Designing an antibody Fv against a bacterial substrate-binding protein

An arginine in a loop just past the end of a helix marks this site, with a leucine, a serine and several acidic side chains nearby. The target is a bacterial transporter substrate-binding domain-containing protein, and the binder is an antibody Fv. All structures and outcomes here come from computational models of the interface, not from measurement.

Target sequence: YYSNKLQFIAPKATKDFKTDAAYLKGKVSGAQRATLAGTYLEDKLPETEAKLYDTQENAYLDLTSGRLDGMLADKYVQYEWLKSKDGSAYEFKGD

Starting Fv: VH: QVQLQQPGAELVMPGASVKLSCKASGYDFLDFFMHWVKQRPGEGLEWIGEIHPDYGYINDNQKFKGKATLTVDKSSSTAYMQLSSLTSEDSAVYYCARQGVTDGLNIGLAYWGQGTSVTVSS VL: DIQMTQSPSSLSASLGGKVTITCKASQDIYKRLAWYQHKPGKGPRLLIHYANKLQPGIPSRFSGSGSGRDYSFSISNLEPVDIATYYCLQVLSPFTFGAGTKLELK

Antibody residues carry H: or L: for the heavy or light chain, target residues have no prefix, and numbering is sequential along each chain.

At the start, that arginine, Arg67, forms a salt bridge with H:Glu50 and a hydrogen bond with H:Gln99. Four heavy-chain rings gather around Leu61 on the helix, CDR-H3 runs along Ser65 and Gly66, and CDR-L1 reaches Val28, Glu49 and Asp69.

Trial 1 pairs H:L105N with L:R32T. H:Leu105 in CDR-H3 only grazes Gly66, while L:Arg32 in CDR-L1 rests on Val28 and forms a salt bridge with Asp69. Predicted affinity is far lower, and the variant cannot be placed reliably. Losing the charge pair is a plausible cause, since threonine is short and neutral.

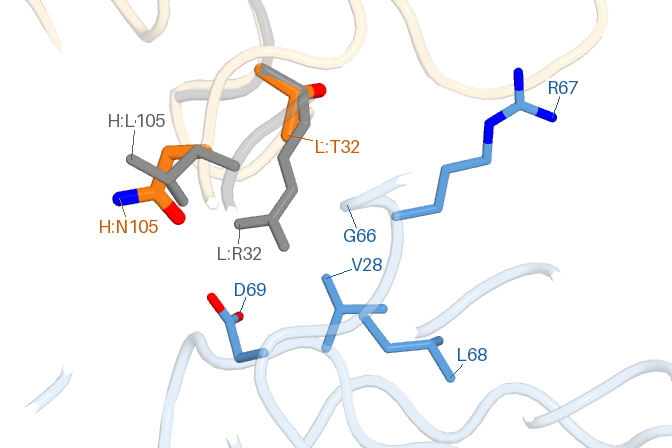
L:R32T and H:L105N overlaid on the earlier pose near Val28, Gly66 and Asp69, with old side chains gray, new ones orange and target residues blue. These views use one predicted model apiece and draw its polar contacts as dashes; the text counts only contacts that most of the models share.

Trial 2 replaces two tyrosines through H:Y55K and L:Y30L. H:Tyr55 in CDR-H2 touches Leu61 and hydrogen-bonds to Asp86; L:Tyr30 in CDR-L1 covers Gly26, Val28 and Glu49, hydrogen-bonding to the glutamate. The modelled interface improves, and this design becomes the template, the best so far on which new mutations are made. The lysine keeps the Leu61 contact and forms a salt bridge with Glu57. The leucine still meets Gly26 and Glu49, though neither it nor L:Arg32 now packs against Val28. A positive charge probably suits this acidic patch, but either mutation could contribute.

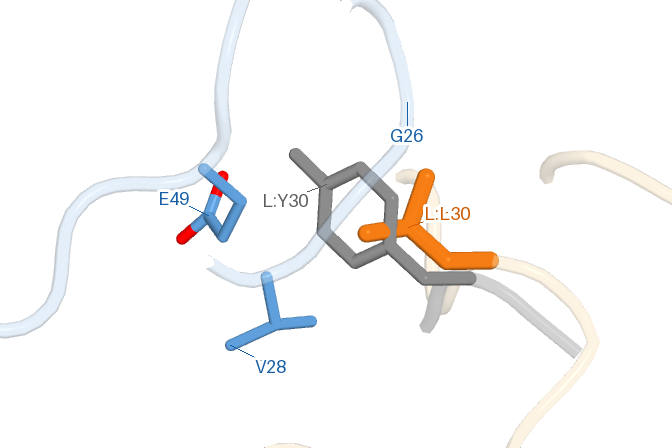
L:Y30L beside Gly26, Val28 and Glu49.

Trial 3 combines H:H35Y, at a CDR-H1 histidine on the fringe of Arg67, with L:L30V, shortening the leucine against Gly26 and Glu49. The pair comes out far behind in the prediction, with no trustworthy pose. Tyrosine may crowd the space around Arg67, or valine may fall short of its partners.

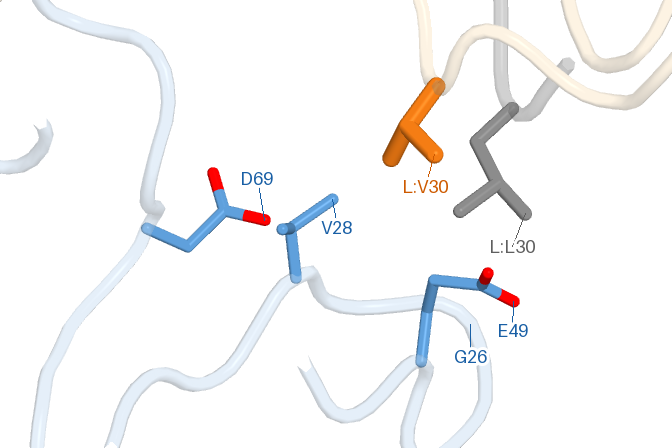
L:L30V beside Gly26, Val28 and Glu49.

Trial 4 makes H:D28P and H:Q99M. H:Asp28 in CDR-H1 hardly reaches Lys85, whereas H:Gln99 in CDR-H3 hydrogen-bonds to Arg67 and the Ser65 backbone. The change is computed to be unfavorable. Proline makes no lasting contact, and methionine lies against Ser65 and Arg67 without either bond, suggesting that packing alone is a poor substitute for the amide.

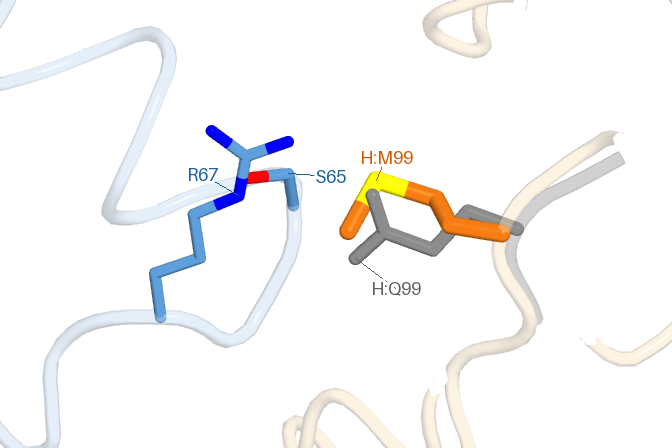
H:Q99M with Ser65 and Arg67.

In trial 5, H:F33Y adds a hydroxyl to the CDR-H1 ring that spans Leu61, Ser65 and Arg67, and L:R32H replaces the partner of Asp69. This is predicted to diminish binding sharply, and the pose is uncertain. The hydroxyl may lack room, and a shorter, mostly neutral histidine is unlikely to preserve the salt bridge.

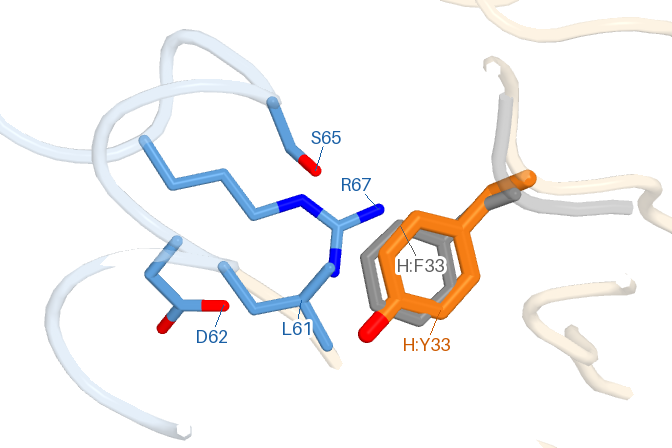
H:F33Y among Leu61, Asp62, Ser65 and Arg67.

Trial 6 introduces H:Y57R and H:N106L. H:Tyr57 in CDR-H2 lies against Asn58 and Leu61, and H:Asn106 in CDR-H3 sits on Gly66, with a hydrogen bond between their backbones. Predicted affinity is higher, so both mutations enter the template. The arginine retains Leu61, hydrogen-bonds to the Asn58 backbone and forms a salt bridge with Asp62, while leucine holds Gly66 as asparagine did. The new polar contacts seem the likelier source of the gain, which comes despite the like charge of nearby Arg67 and a lost backbone hydrogen bond between L:Leu92 and Lys51.

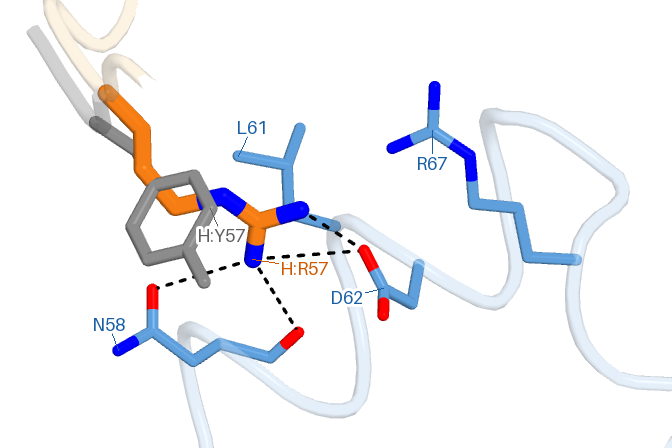
H:Y57R with Asn58, Leu61, Asp62 and Arg67.

Trial 7 tests H:F33L, at the ring now touching Leu61 and Ser65, with H:L106E, at the Gly66 contact. The modelled interface deteriorates severely, leaving no dependable pose. Leucine may fail to replace the flat aromatic face, and glutamate may be costly to desolvate against the loop.

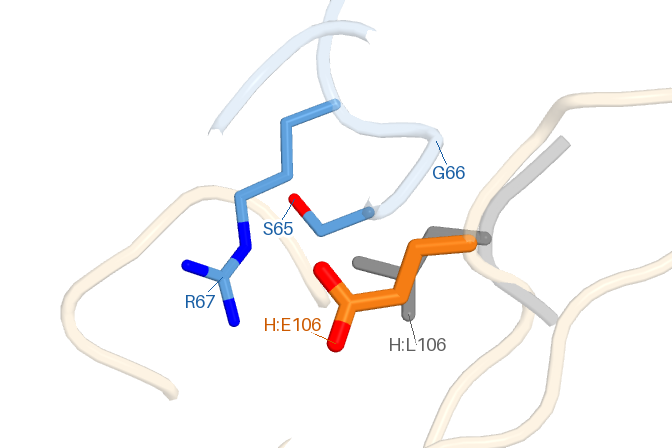
H:L106E overlaid on the earlier pose near Ser65, Gly66 and Arg67.

Trial 8 trims two side chains: H:H52A in CDR-H2, where histidine meets Leu61, and L:L30G, where leucine meets Gly26 and Glu49. Predicted affinity is much lower. Alanine still touches Leu61, but H:Lys55 no longer does, and glycine has no stable contact. L:Arg32 regains Val28, apparently too little to offset thinner packing in two places.

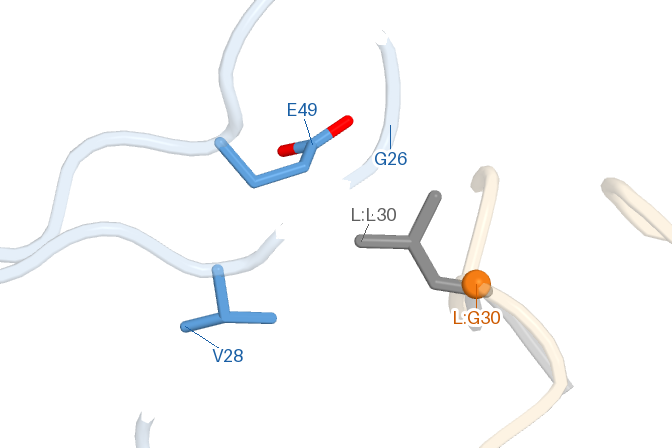
L:L30G beside Gly26, Val28 and Glu49.

Trial 9 alters CDR-H3 with H:D103N and H:L106A, whose original residues contact Ala13 and Gly66 respectively. The variant comes out behind in the prediction. Both contacts survive, including the backbone hydrogen bond, so they do not explain the result; the lost charge or smaller nonpolar surface may matter.

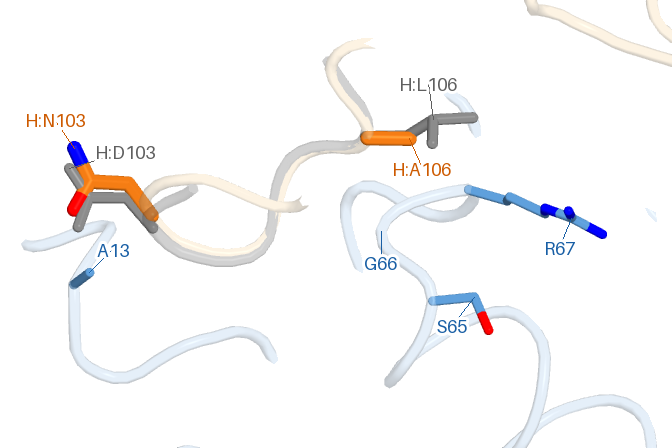
H:L106A and H:D103N near Ala13, Ser65 and Gly66.

Trial 10 makes H:V101S and H:G104M in the same loop. The valine rests on Ser65, and the glycine skims Pro11, Leu63, Gly66 and Leu68. Together they are computed to be strongly unfavorable. The antibody shifts, serine finds no steady partner, methionine only brushes Gln7, and H:Asp103 leaves Ala13. Possibly the original pose has no room for a long side chain in place of glycine.

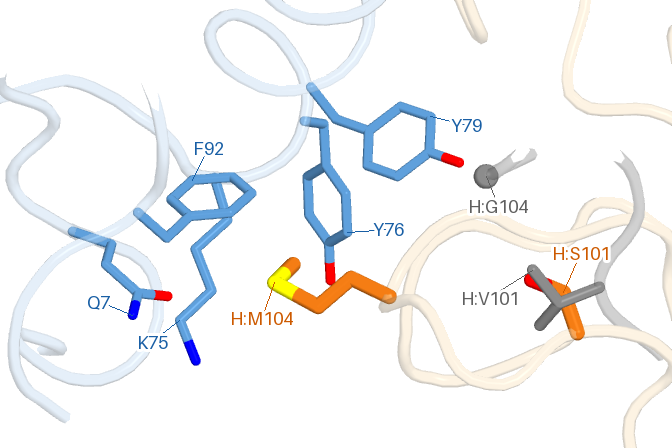
H:G104M and H:V101S near Gln7, Tyr76 and Tyr79, with the old binder overlaid on the new pose.

Trial 11 joins H:L105F to L:L92D. Both leucines make marginal contacts, the first with Gly66 and the second, in CDR-L3, with Val28 and Lys51. Predicted affinity drops steeply, and no reliable pose emerges. Such light contacts explain little, though added bulk or charge could disturb the loops.

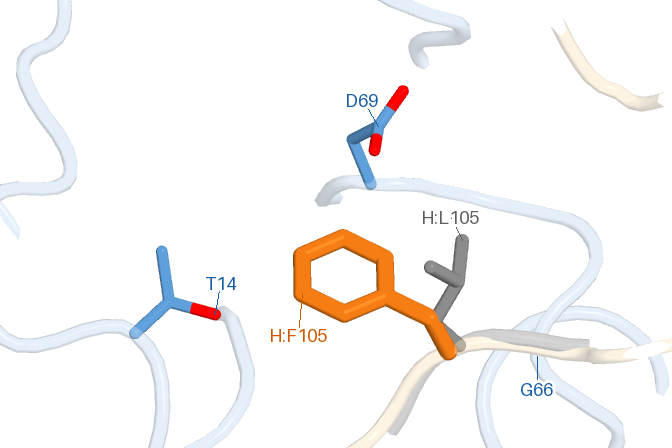
H:L105F overlaid on the earlier pose near Thr14, Gly66 and Asp69.

Trial 12 applies H:L106I at the Gly66 contact and L:R32Y at the Asp69 salt bridge. The modelled interface deteriorates greatly. In a shifted pose, isoleucine merely grazes Ser65 and Gly66 without the backbone bond, and tyrosine has no consistent contact. Branching close to the backbone may distort CDR-H3, although the missing charge could also account for the loss.

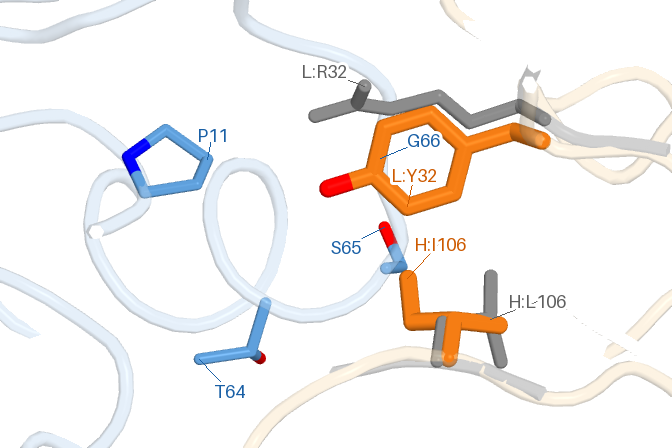
H:L106I and L:R32Y with Thr64, Ser65 and Gly66, the old binder overlaid on the new pose.

Trial 13 brings H:V101I, enlarging the valine on Ser65, and L:F95P, replacing a CDR-L3 ring that scarcely reaches Arg67. The pair is predicted to boost binding and joins the template. Isoleucine stays on Ser65, and proline has no regular target contact. The L:Leu92 backbone bond to Lys51 returns, while H:Gln99 loses its bond to Arg67. Fuller packing or a reshaped CDR-L3 could be responsible.

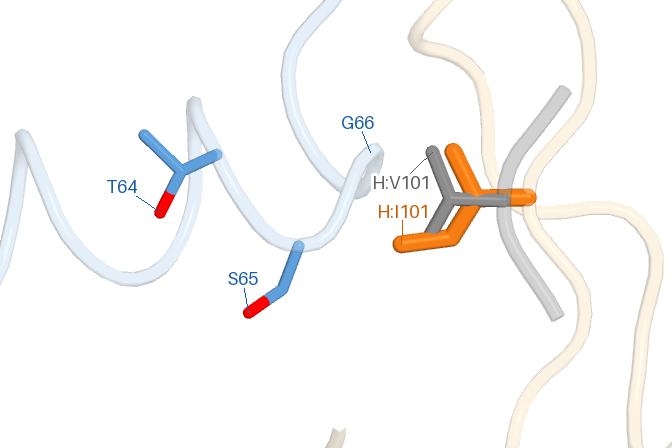
H:V101I with Thr64, Ser65 and Gly66.

Trial 14 combines H:F33A, removing the ring over Leu61, Ser65 and Arg67, with L:R32H opposite Asp69. It falls far behind the template in the prediction, and its placement is doubtful. Giving up central packing and a salt bridge together probably leaves too little to hold the pose.

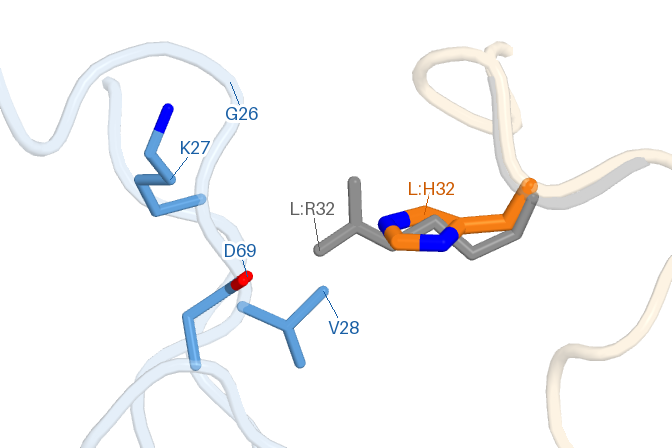
L:R32H overlaid on the earlier pose near Val28 and Asp69.

Trial 15 moves a positive charge through H:R57Y and H:L105K. H:Arg57 engages Asn58, Leu61 and Asp62, while H:Leu105 lightly touches Gly66, Leu68 and Asp69. Predicted affinity is lower. Lysine gains a salt bridge to Asp69, but tyrosine keeps only Leu61, so the new pair apparently cannot repay the polar contacts lost on the helix.

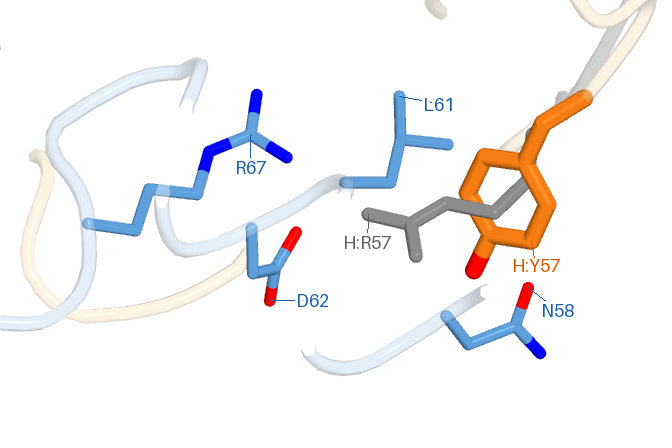
H:R57Y with Asn58, Leu61, Asp62 and Arg67.

Trial 16 makes H:K55H and H:R57S. In the template, the lysine lies on Leu61 and now pairs with Asp86, and the arginine holds Asn58, Leu61 and Asp62. The result is computed to be unfavorable. Histidine touches Glu57 and Leu61 and hydrogen-bonds to Asn58, but serine hardly reaches Leu61. Losing two salt bridges is the likely cost.

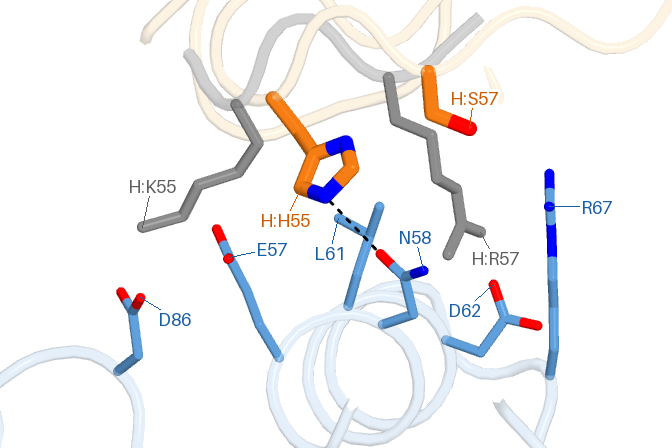
H:K55H and H:R57S among Glu57, Asn58, Leu61, Asp62 and Asp86.

Trial 17 couples H:R57Y, at that same helix-binding arginine, with H:L106G, removing the side chain against Gly66. This is predicted to diminish binding greatly, and no pose is convincing. Beyond the lost arginine contacts, glycine may loosen the backbone that bonds to Gly66.

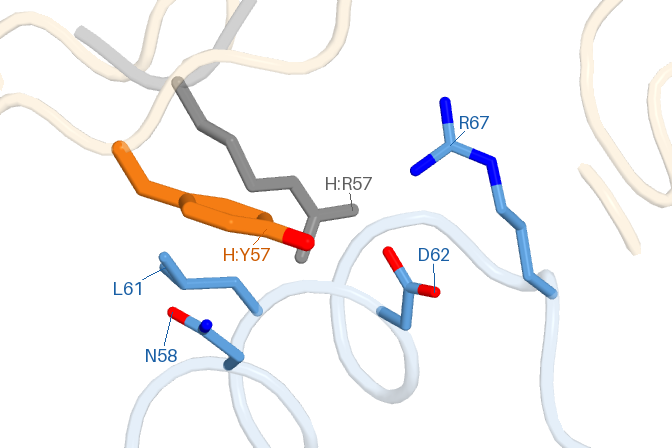
H:R57Y beside Asn58, Leu61, Asp62 and Arg67.

Trial 18 pairs H:D103S with L:L92Q. H:Asp103 rests on Ala13, and L:Leu92 hydrogen-bonds to Lys51 through its backbone. The variant comes out far behind in the prediction. Serine only skims Pro11, Ala13 and Thr14, and glutamine just brushes Lys51. Elsewhere, H:Arg57 and H:Gln99 lose their hydrogen bonds to the Asn58 and Ser65 backbones, and L:Leu30 leaves Gly26, which suggests that one or both of the replaced residues help seat the wider interface.

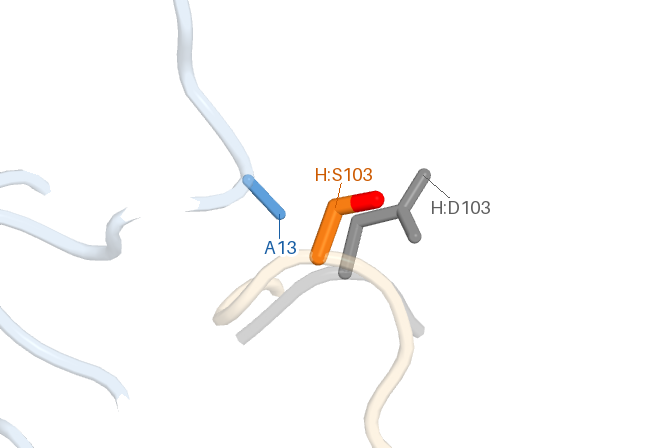
H:D103S beside Ala13.

The best design overall is the template from trial 13, carrying H:Y55K, H:Y57R, H:V101I, H:N106L, L:Y30L and L:F95P. Its predicted affinity is far higher than that of the starting Fv, and its interface is modelled with confidence.

Final Fv: VH: QVQLQQPGAELVMPGASVKLSCKASGYDFLDFFMHWVKQRPGEGLEWIGEIHPDKGRINDNQKFKGKATLTVDKSSSTAYMQLSSLTSEDSAVYYCARQGITDGLLIGLAYWGQGTSVTVSS VL: DIQMTQSPSSLSASLGGKVTITCKASQDILKRLAWYQHKPGKGPRLLIHYANKLQPGIPSRFSGSGSGRDYSFSISNLEPVDIATYYCLQVLSPPTFGAGTKLELK

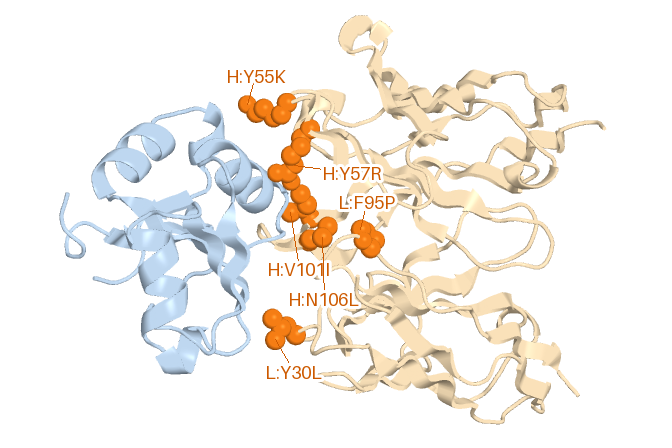
The final complex, with the target pale blue, the binder pale orange and side chains that differ from the start as orange spheres.

Because the mutations come in pairs, preferences at single positions remain inferences. Along the helix, the predictions favor rings at H:Phe33 and H:His52 against Leu61, together with long positive side chains, H:Lys55 and H:Arg57, that touch the leucine and reach the surrounding acids. At the adjoining loop, they favor H:Glu50 opposite Arg67, the H:Gln99 amide on the Ser65 backbone, and aliphatic packing from H:Ile101 and H:Leu106, with the backbone bond to Gly66 intact and H:Asp103 on Ala13. The light chain contributes L:Leu30 against Gly26 and Glu49, L:Arg32 paired with Asp69, and the L:Leu92 backbone bond to Lys51.

The same predictions argue against replacing H:Phe33 or L:Arg32, removing the CDR-H2 positive charges, shrinking L:Leu30 or H:Leu106, and adding bulk at H:His35 or H:Gly104. What they favor overall is a binder that covers Leu61, answers the site's acids with positive charge, and keeps CDR-H3 close against Ser65 and Gly66.